# Nanobody design against a DUF433 domain-containing protein

The target was a DUF433 domain-containing protein from a Dehalococcoidia bacterium.

Target sequence: MEKIVEDFIEIGPDGTAYLRGTDIAVADIIFVYNNSGGSFAAIARHFPELSEEQVDAAFLYFEENTAQVYRDLSNRY

Starting nanobody, numbered sequentially along the chain: QVQLQESGGGLVQPGGSLRLSCIASGRTSDIFALGWFRQVPGKERTFVSGIDARDDSTYYVNSVKGRFTISRDRAKNTVYLQMNSLKPEDTAVYYCAAQVRRTREGYWGQGTQVTVSS

Computed backbone of the complex, before any changes:
């Protein structure tokens, strides 16, 4: 696991991967990205409180933990 | 760069079946996630099913569990969605999606129409 992921991602009590210090799941970012046809601008509009670093960490987490993020997507959407 | 092409959509009656195919080409060795999304006109795309490209683990939204099966032929770079027991609520344009390592880029096909109507 890369240092950037450890700094930005935490597993919540429900087993969902969240951006640290938020209620925003990695799955939520992936959902918005996919629903917008692959738009980072859509992520920024939907989650204006997130930094580019947080969004980058979410995508890196998805790459490293694909199964978890797909489970989170299935549970939340 | 990855290109995706869906096929297999059509018109079927409720209770019928269709099998969607998605052929991937280009730099396909870097794909780590493949999936199917669907879109009803005027609505956003929604997740249907996904497959982890490394170990072929599969995932489904609850509304399609037991009816849809995602699978993959690694040699043909093709992902399938077998859709059984189709309902009018499944009517949508179905999109194949791929997520690629290192660039954090996602890719989409052009979509294939599935219509379930009596």

None of these binders was made or tested, so all structures and binding effects are predictions.

## CDR2 and the start of CDR3

Step 1 made the replacement D52N in CDR2. The starting nanobody could not be placed reliably on the target, so its Asp52 had no contacts to describe. Against that design, the D52N variant was predicted to win on affinity, and it became the template for further replacements. Asn52 lay against target Thr66 and hydrogen-bonded to it. Exchanging a negative charge for an amide may have helped this particular design settle on an acidic target.

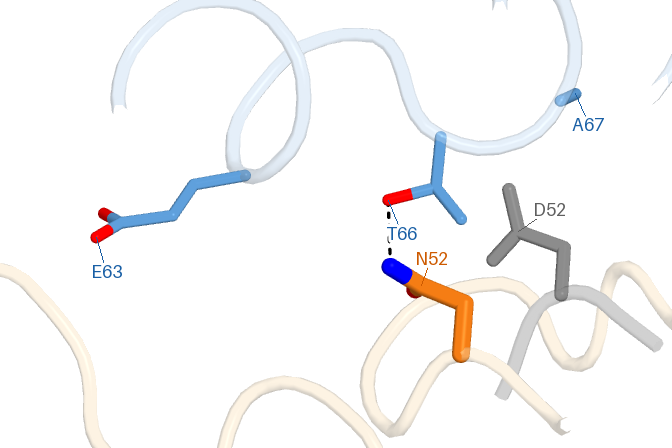
D52N beside target Glu63, Thr66 and Ala67, with the old side chain in gray, the new one in orange and target residues in blue. Each close-up shows one of several predicted models, with close polar atoms joined by dashes; only those that persist from model to model count as bonds in the text.

Step 2 tried Q99N in CDR3, where Gln99 hydrogen-bonded to target Tyr33. Due to Q99N, the predicted interaction was badly undermined, and no dependable binding mode emerged. Asparagine keeps the amide but is one methylene shorter, so it may have lacked the reach.

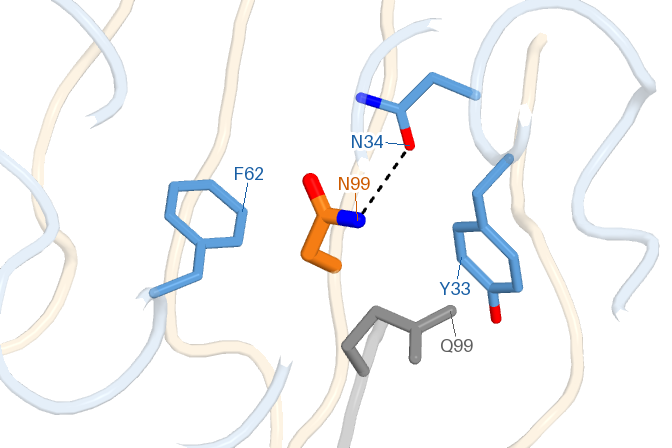
Q99N with target Tyr33, Asn34 and Phe62.

Step 3 introduced D55N at a CDR2 residue that only grazed target Ala67. The modelled interface was far worse than the template's, and the variant's placement became uncertain. So faint a contact did not explain the loss, though the aspartate may have helped shape the loop.

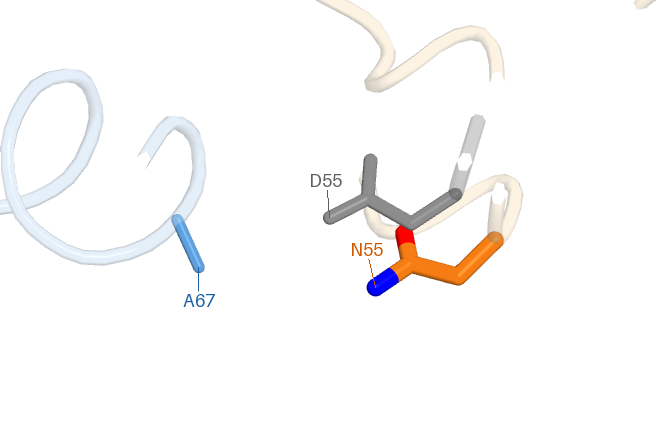
D55N near target Ala67.

Step 4 tested Y59K in CDR2, where Tyr59 rested on target Tyr70, Leu73 and Ser74. Against the template, the variant lost heavily on predicted affinity and found no clear position on the target. A flexible, charged lysine was probably a poor substitute for a tyrosine covering this largely nonpolar helical patch.

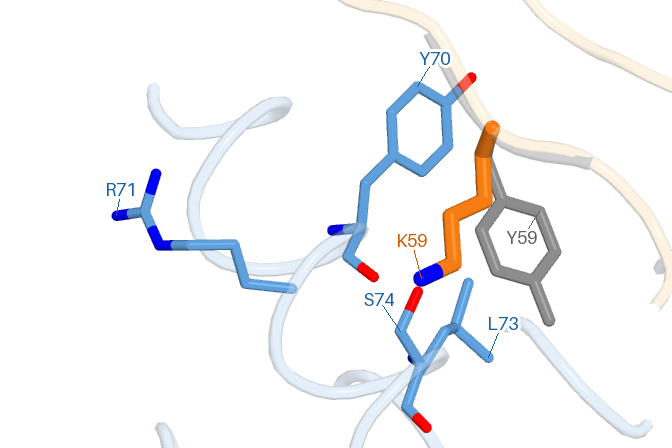
Y59K overlaid on the template's pose, with target Tyr70, Arg71, Leu73 and Ser74.

## CDR3 and binder position 52

Step 5 made R102N in CDR3. Arg102 leaned on target Met1, and its backbone hydrogen-bonded to target Glu63. With R102N, the computed interaction was severely weakened, leaving no trustworthy pose. The short, neutral asparagine offered neither arginine's length nor its positive charge, both of which may have suited this acidic surroundings.

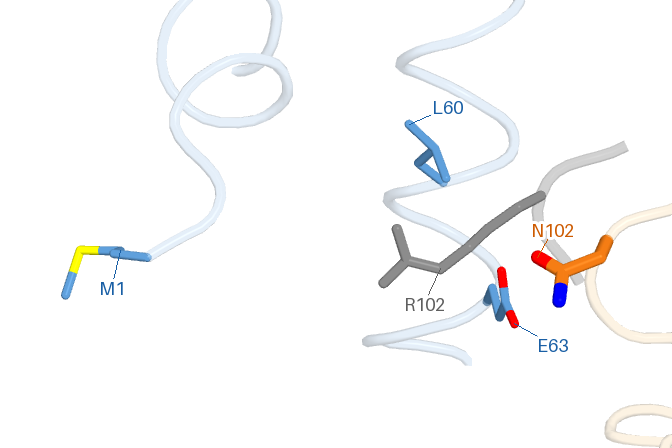
R102N with target Met1, Leu60 and Glu63.

Step 6 tried R102K, replacing the same arginine at target Met1 and Glu63. The modelled interface was worse than the template's, and again the nanobody could not be placed with confidence. The loss was smaller than with asparagine, suggesting that length and charge helped but that the guanidinium group also mattered.

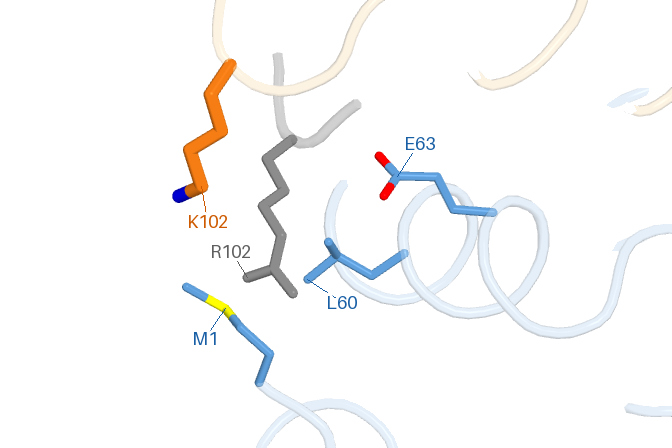
R102K overlaid on the template's pose, with target Met1, Leu60 and Glu63.

Step 7 introduced N52R in CDR2, where Asn52 touched and hydrogen-bonded to target Thr66. Against the template, the variant was predicted to lose on affinity by a wide margin, with no settled binding mode. Although the target had glutamates nearby, arginine was probably too large for the space over Thr66.

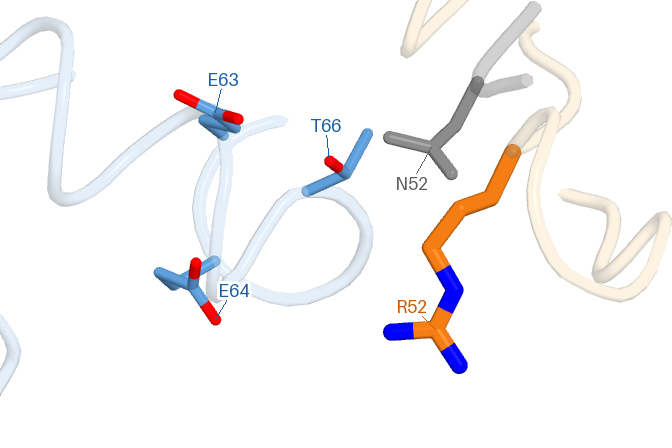
N52R with target Glu63, Glu64 and Thr66.

Step 8 tested G106L in CDR3, at a glycine with no lasting contact with the target. Due to G106L, the predicted interaction was greatly reinforced, and this variant became the template. Leu106 packed against target Tyr33, and the backbone of binder Arg104 gained a hydrogen bond to the same tyrosine. The binder gave up the hydrogen bonds from Asn52 to target Thr66 and from Gln99 to target Tyr33, along with the contact of Phe37 with target Gly37. Nonpolar packing on the ring, perhaps helped by a stiffer loop, apparently outweighed those losses.

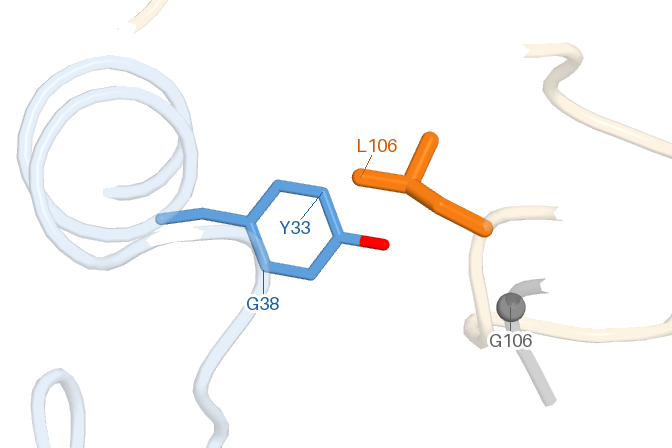
G106L with target Tyr33 and Gly38.

## Around target Tyr70 and the middle of CDR3

Step 9 made S57R in CDR2, where Ser57 sat against target Ala67. The modelled interface was much worse than the template's, and no reliable pose was found. Arginine may have been too bulky for this close approach to the helix, and it could also have been repelled by target Arg71.

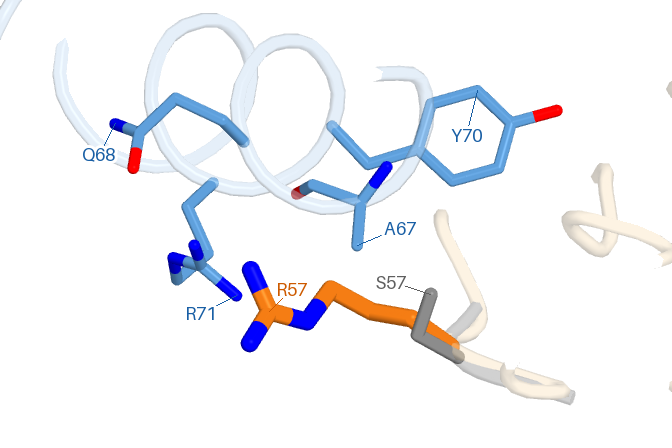
S57R overlaid on the template's pose, with target Ala67, Gln68, Tyr70 and Arg71.

Step 10 tried Y59F, removing only the hydroxyl from the CDR2 tyrosine that covered target Tyr70, Leu73 and Ser74. Against the template, the variant fell far behind on predicted affinity. Phe59 kept all three contacts, but the main-chain hydrogen bond between binder framework residue Phe47 and target Asn34 disappeared. The ring alone was apparently insufficient. The hydroxyl may have helped seat the nanobody, although no hydrogen bond from it to the target was seen.

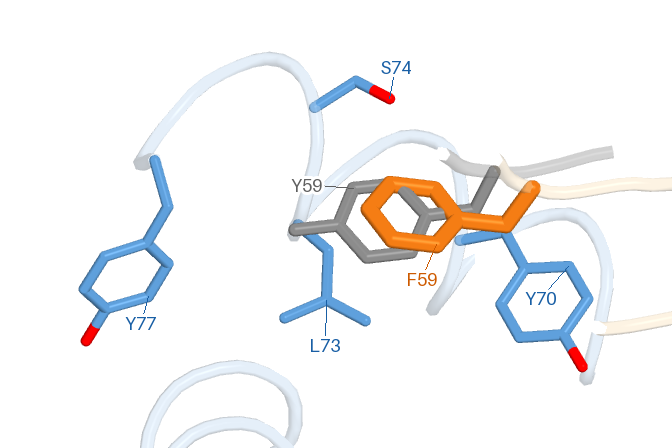
Y59F with target Tyr70, Leu73, Ser74 and Tyr77.

Step 11 introduced T103S at a CDR3 residue that made no persistent contact with the target. Due to T103S, the computed interaction was strengthened, and the variant was carried forward as the template. Ser103 made no lasting contact either, and binder Arg101 lost its salt bridge with target Glu64. The contacts therefore did not account for the gain. Removing the threonine's branch may have let the loop sit more comfortably.

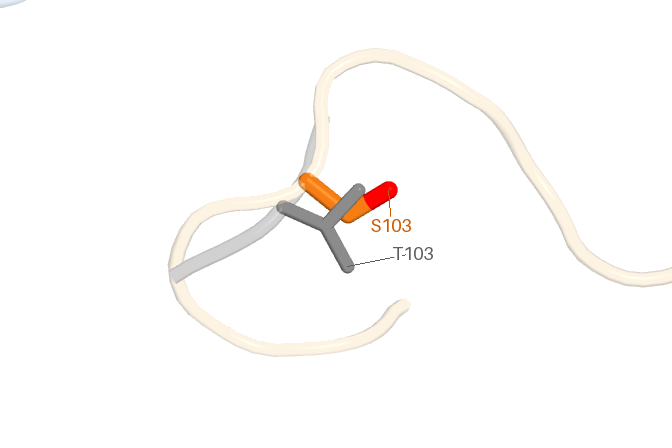
T103S, with no target residue near enough to be drawn.

Step 12 tested G50L in CDR2, where Gly50 just brushed target Tyr70. The modelled interface was far poorer than the template's. Leu50 did pack on Tyr70, but binder framework residue Thr46 lost contact with target Asn35. The glycine probably left room for the target's ring, and filling that room may have nudged the framework out of place.

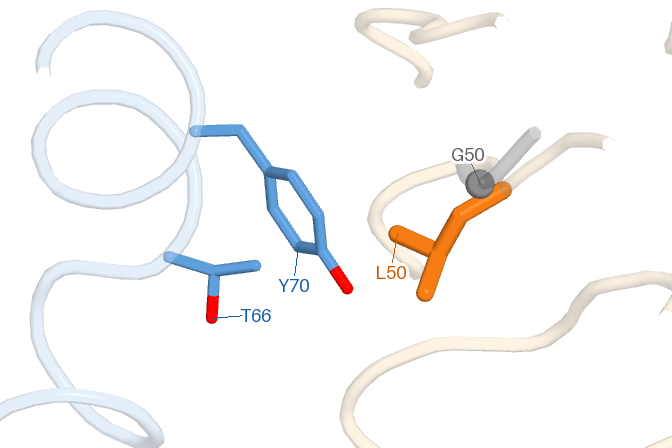
G50L with target Thr66 and Tyr70.

## CDR2 along the target helix

Step 13 made N52D, restoring the starting residue in CDR2. By then Asn52 still lay on target Thr66 but no longer hydrogen-bonded to it. Against the template, the N52D variant was predicted to win on affinity, and it became the new template. Asp52 kept the Thr66 contact and added a hydrogen bond to the backbone of target Ala67. A carboxylate is a good acceptor for the exposed NH groups at the start of a helix. The reversal of step 1 suggested that the better residue here depended on the rest of the binder, which now carried Leu106 and Ser103.

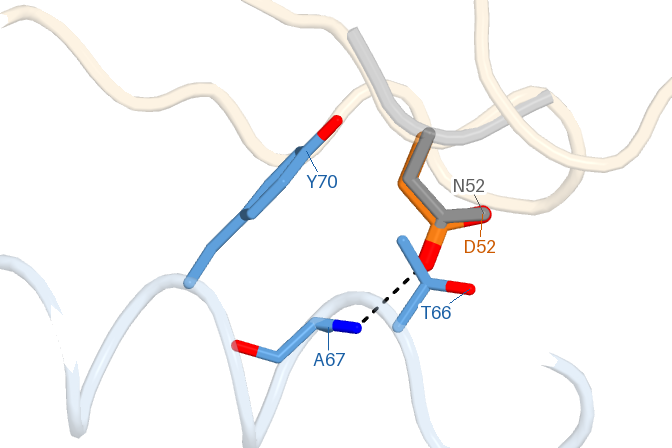
N52D with target Thr66, Ala67 and Tyr70.

Step 14 tried Y59R at the CDR2 tyrosine lying across target Tyr70, Leu73 and Ser74. With Y59R, the predicted interaction was sharply undermined, and the nanobody's position became unclear. Like lysine, arginine put a flexible cation on a largely nonpolar patch. Together with the phenylalanine result, this suggested that the site needed both the ring and the hydroxyl.

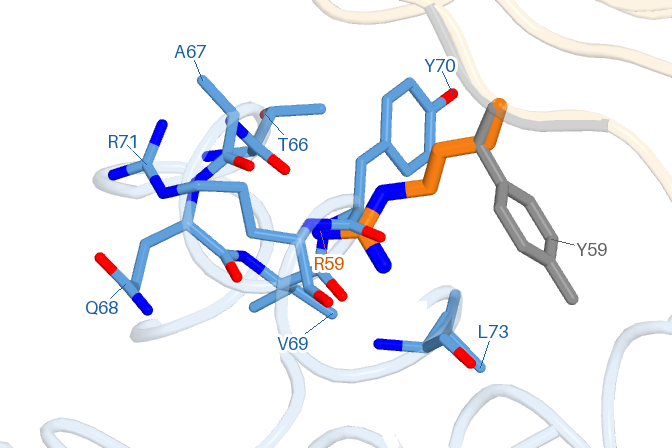
Y59R overlaid on the template's pose, along the target stretch from Thr66 to Arg71 and Leu73.

Step 15 introduced R54A in CDR2, where Arg54 hydrogen-bonded to the backbone of target Glu63 and Glu64. The modelled interface was about as good as the template's, and the template was kept. Ala54 made no stable contact with the target. The arginine's bonds thus seemed to add little, perhaps because water could serve the same backbone groups.

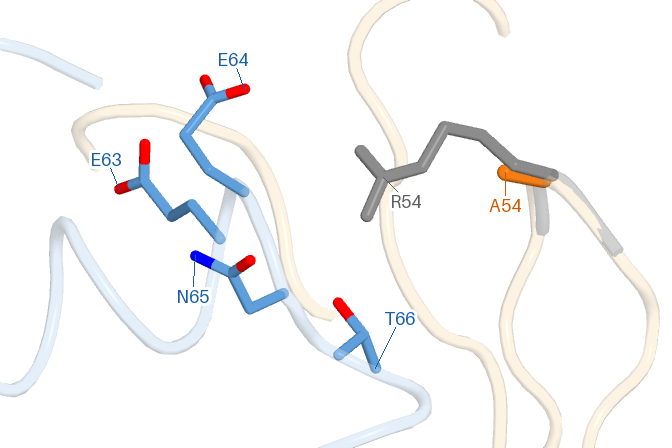
R54A with target Glu63, Glu64, Asn65 and Thr66.

Step 16 tested G50I at the CDR2 glycine that lightly touched target Tyr70. Against the template, the variant lost badly on predicted affinity. Binder Ile50 and Phe47 both packed on Tyr70, binder Gln99 hydrogen-bonded to it, and binder Tyr59 reached target Ala67. However, binder Phe47 lost its main-chain bond with target Asn34, Arg54 its bond to target Glu64, and Ser57 its contact with target Ala67. As with leucine, added bulk seemed to gain local contacts by displacing the wider interface.

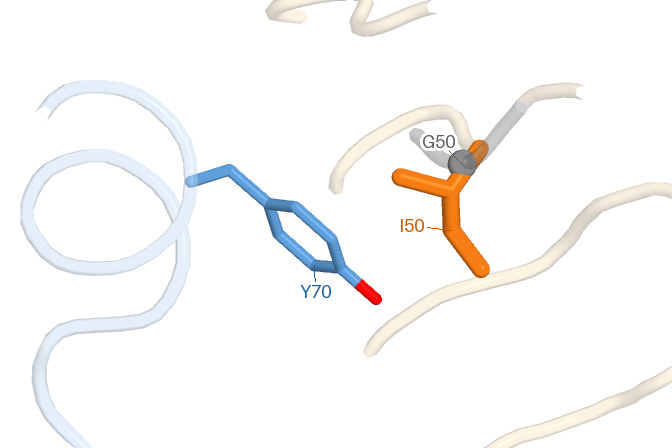
G50I beside target Tyr70.

Step 17 made D52H in CDR2, where Asp52 rested on target Thr66 and hydrogen-bonded to the backbone of target Ala67. Due to D52H, the computed interaction was weakened. His52 still touched Thr66 but lacked the Ala67 bond, and binder Arg54 lost its bond to target Glu64. Since Arg54 had appeared dispensable, the likelier cause was the missing Ala67 bond or the ring's extra bulk.

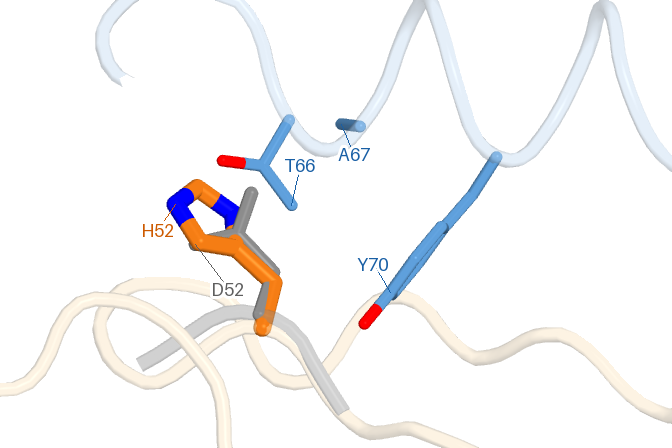
D52H with target Thr66, Ala67 and Tyr70.

## The whole interface

The best design was the template from step 13, which differed from the start only by G106L and T103S. It had a confidently modelled interface and was predicted to bind far better than the starting nanobody.

Final sequence: QVQLQESGGGLVQPGGSLRLSCIASGRTSDIFALGWFRQVPGKERTFVSGIDARDDSTYYVNSVKGRFTISRDRAKNTVYLQMNSLKPEDTAVYYCAAQVRRSRELYWGQGTQVTVSS

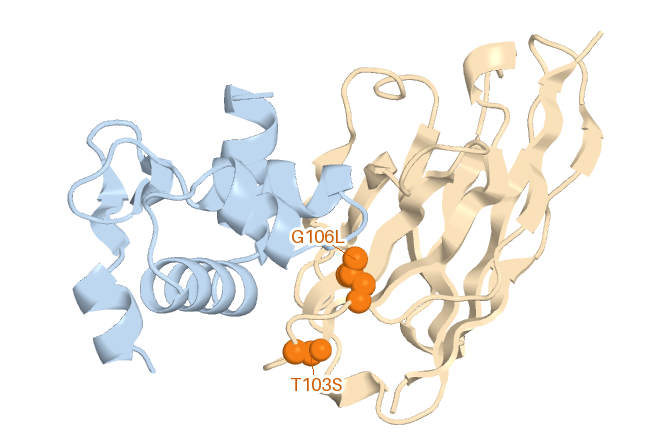
The final complex, with the target in pale blue, the binder in pale orange and the side chains that differ from the start as orange spheres.

In CDR3, the predictions favored a nonpolar side chain at position 106, where leucine covered target Tyr33. Binder Arg104 bonded to that tyrosine through its backbone, lay on target Phe40 and formed salt bridges with target Glu52 and Asp56, though it was never varied. Serine was preferred at binder position 103. In an earlier template, so were glutamine at 99 and arginine at 102.

In CDR2, the predictions favored tyrosine at 59 over target Tyr70, Leu73 and Ser74, and glycine at 50 to leave room for Tyr70. Binder position 52 suited a short polar residue, with aspartate preferred in the final context. Ser57 and Asp55 each did better than the one alternative tried, while position 54 tolerated alanine.

The binder's framework also carried part of the interface, with main-chain hydrogen bonds from Arg45 to target Gly37 and from Phe47 to target Asn34. The predictions argued against bulk at binder positions 50, 52 and 57, against replacing Tyr59 even with phenylalanine, and against gaining local contacts at the expense of the framework's hold on target Asn34 and Asn35.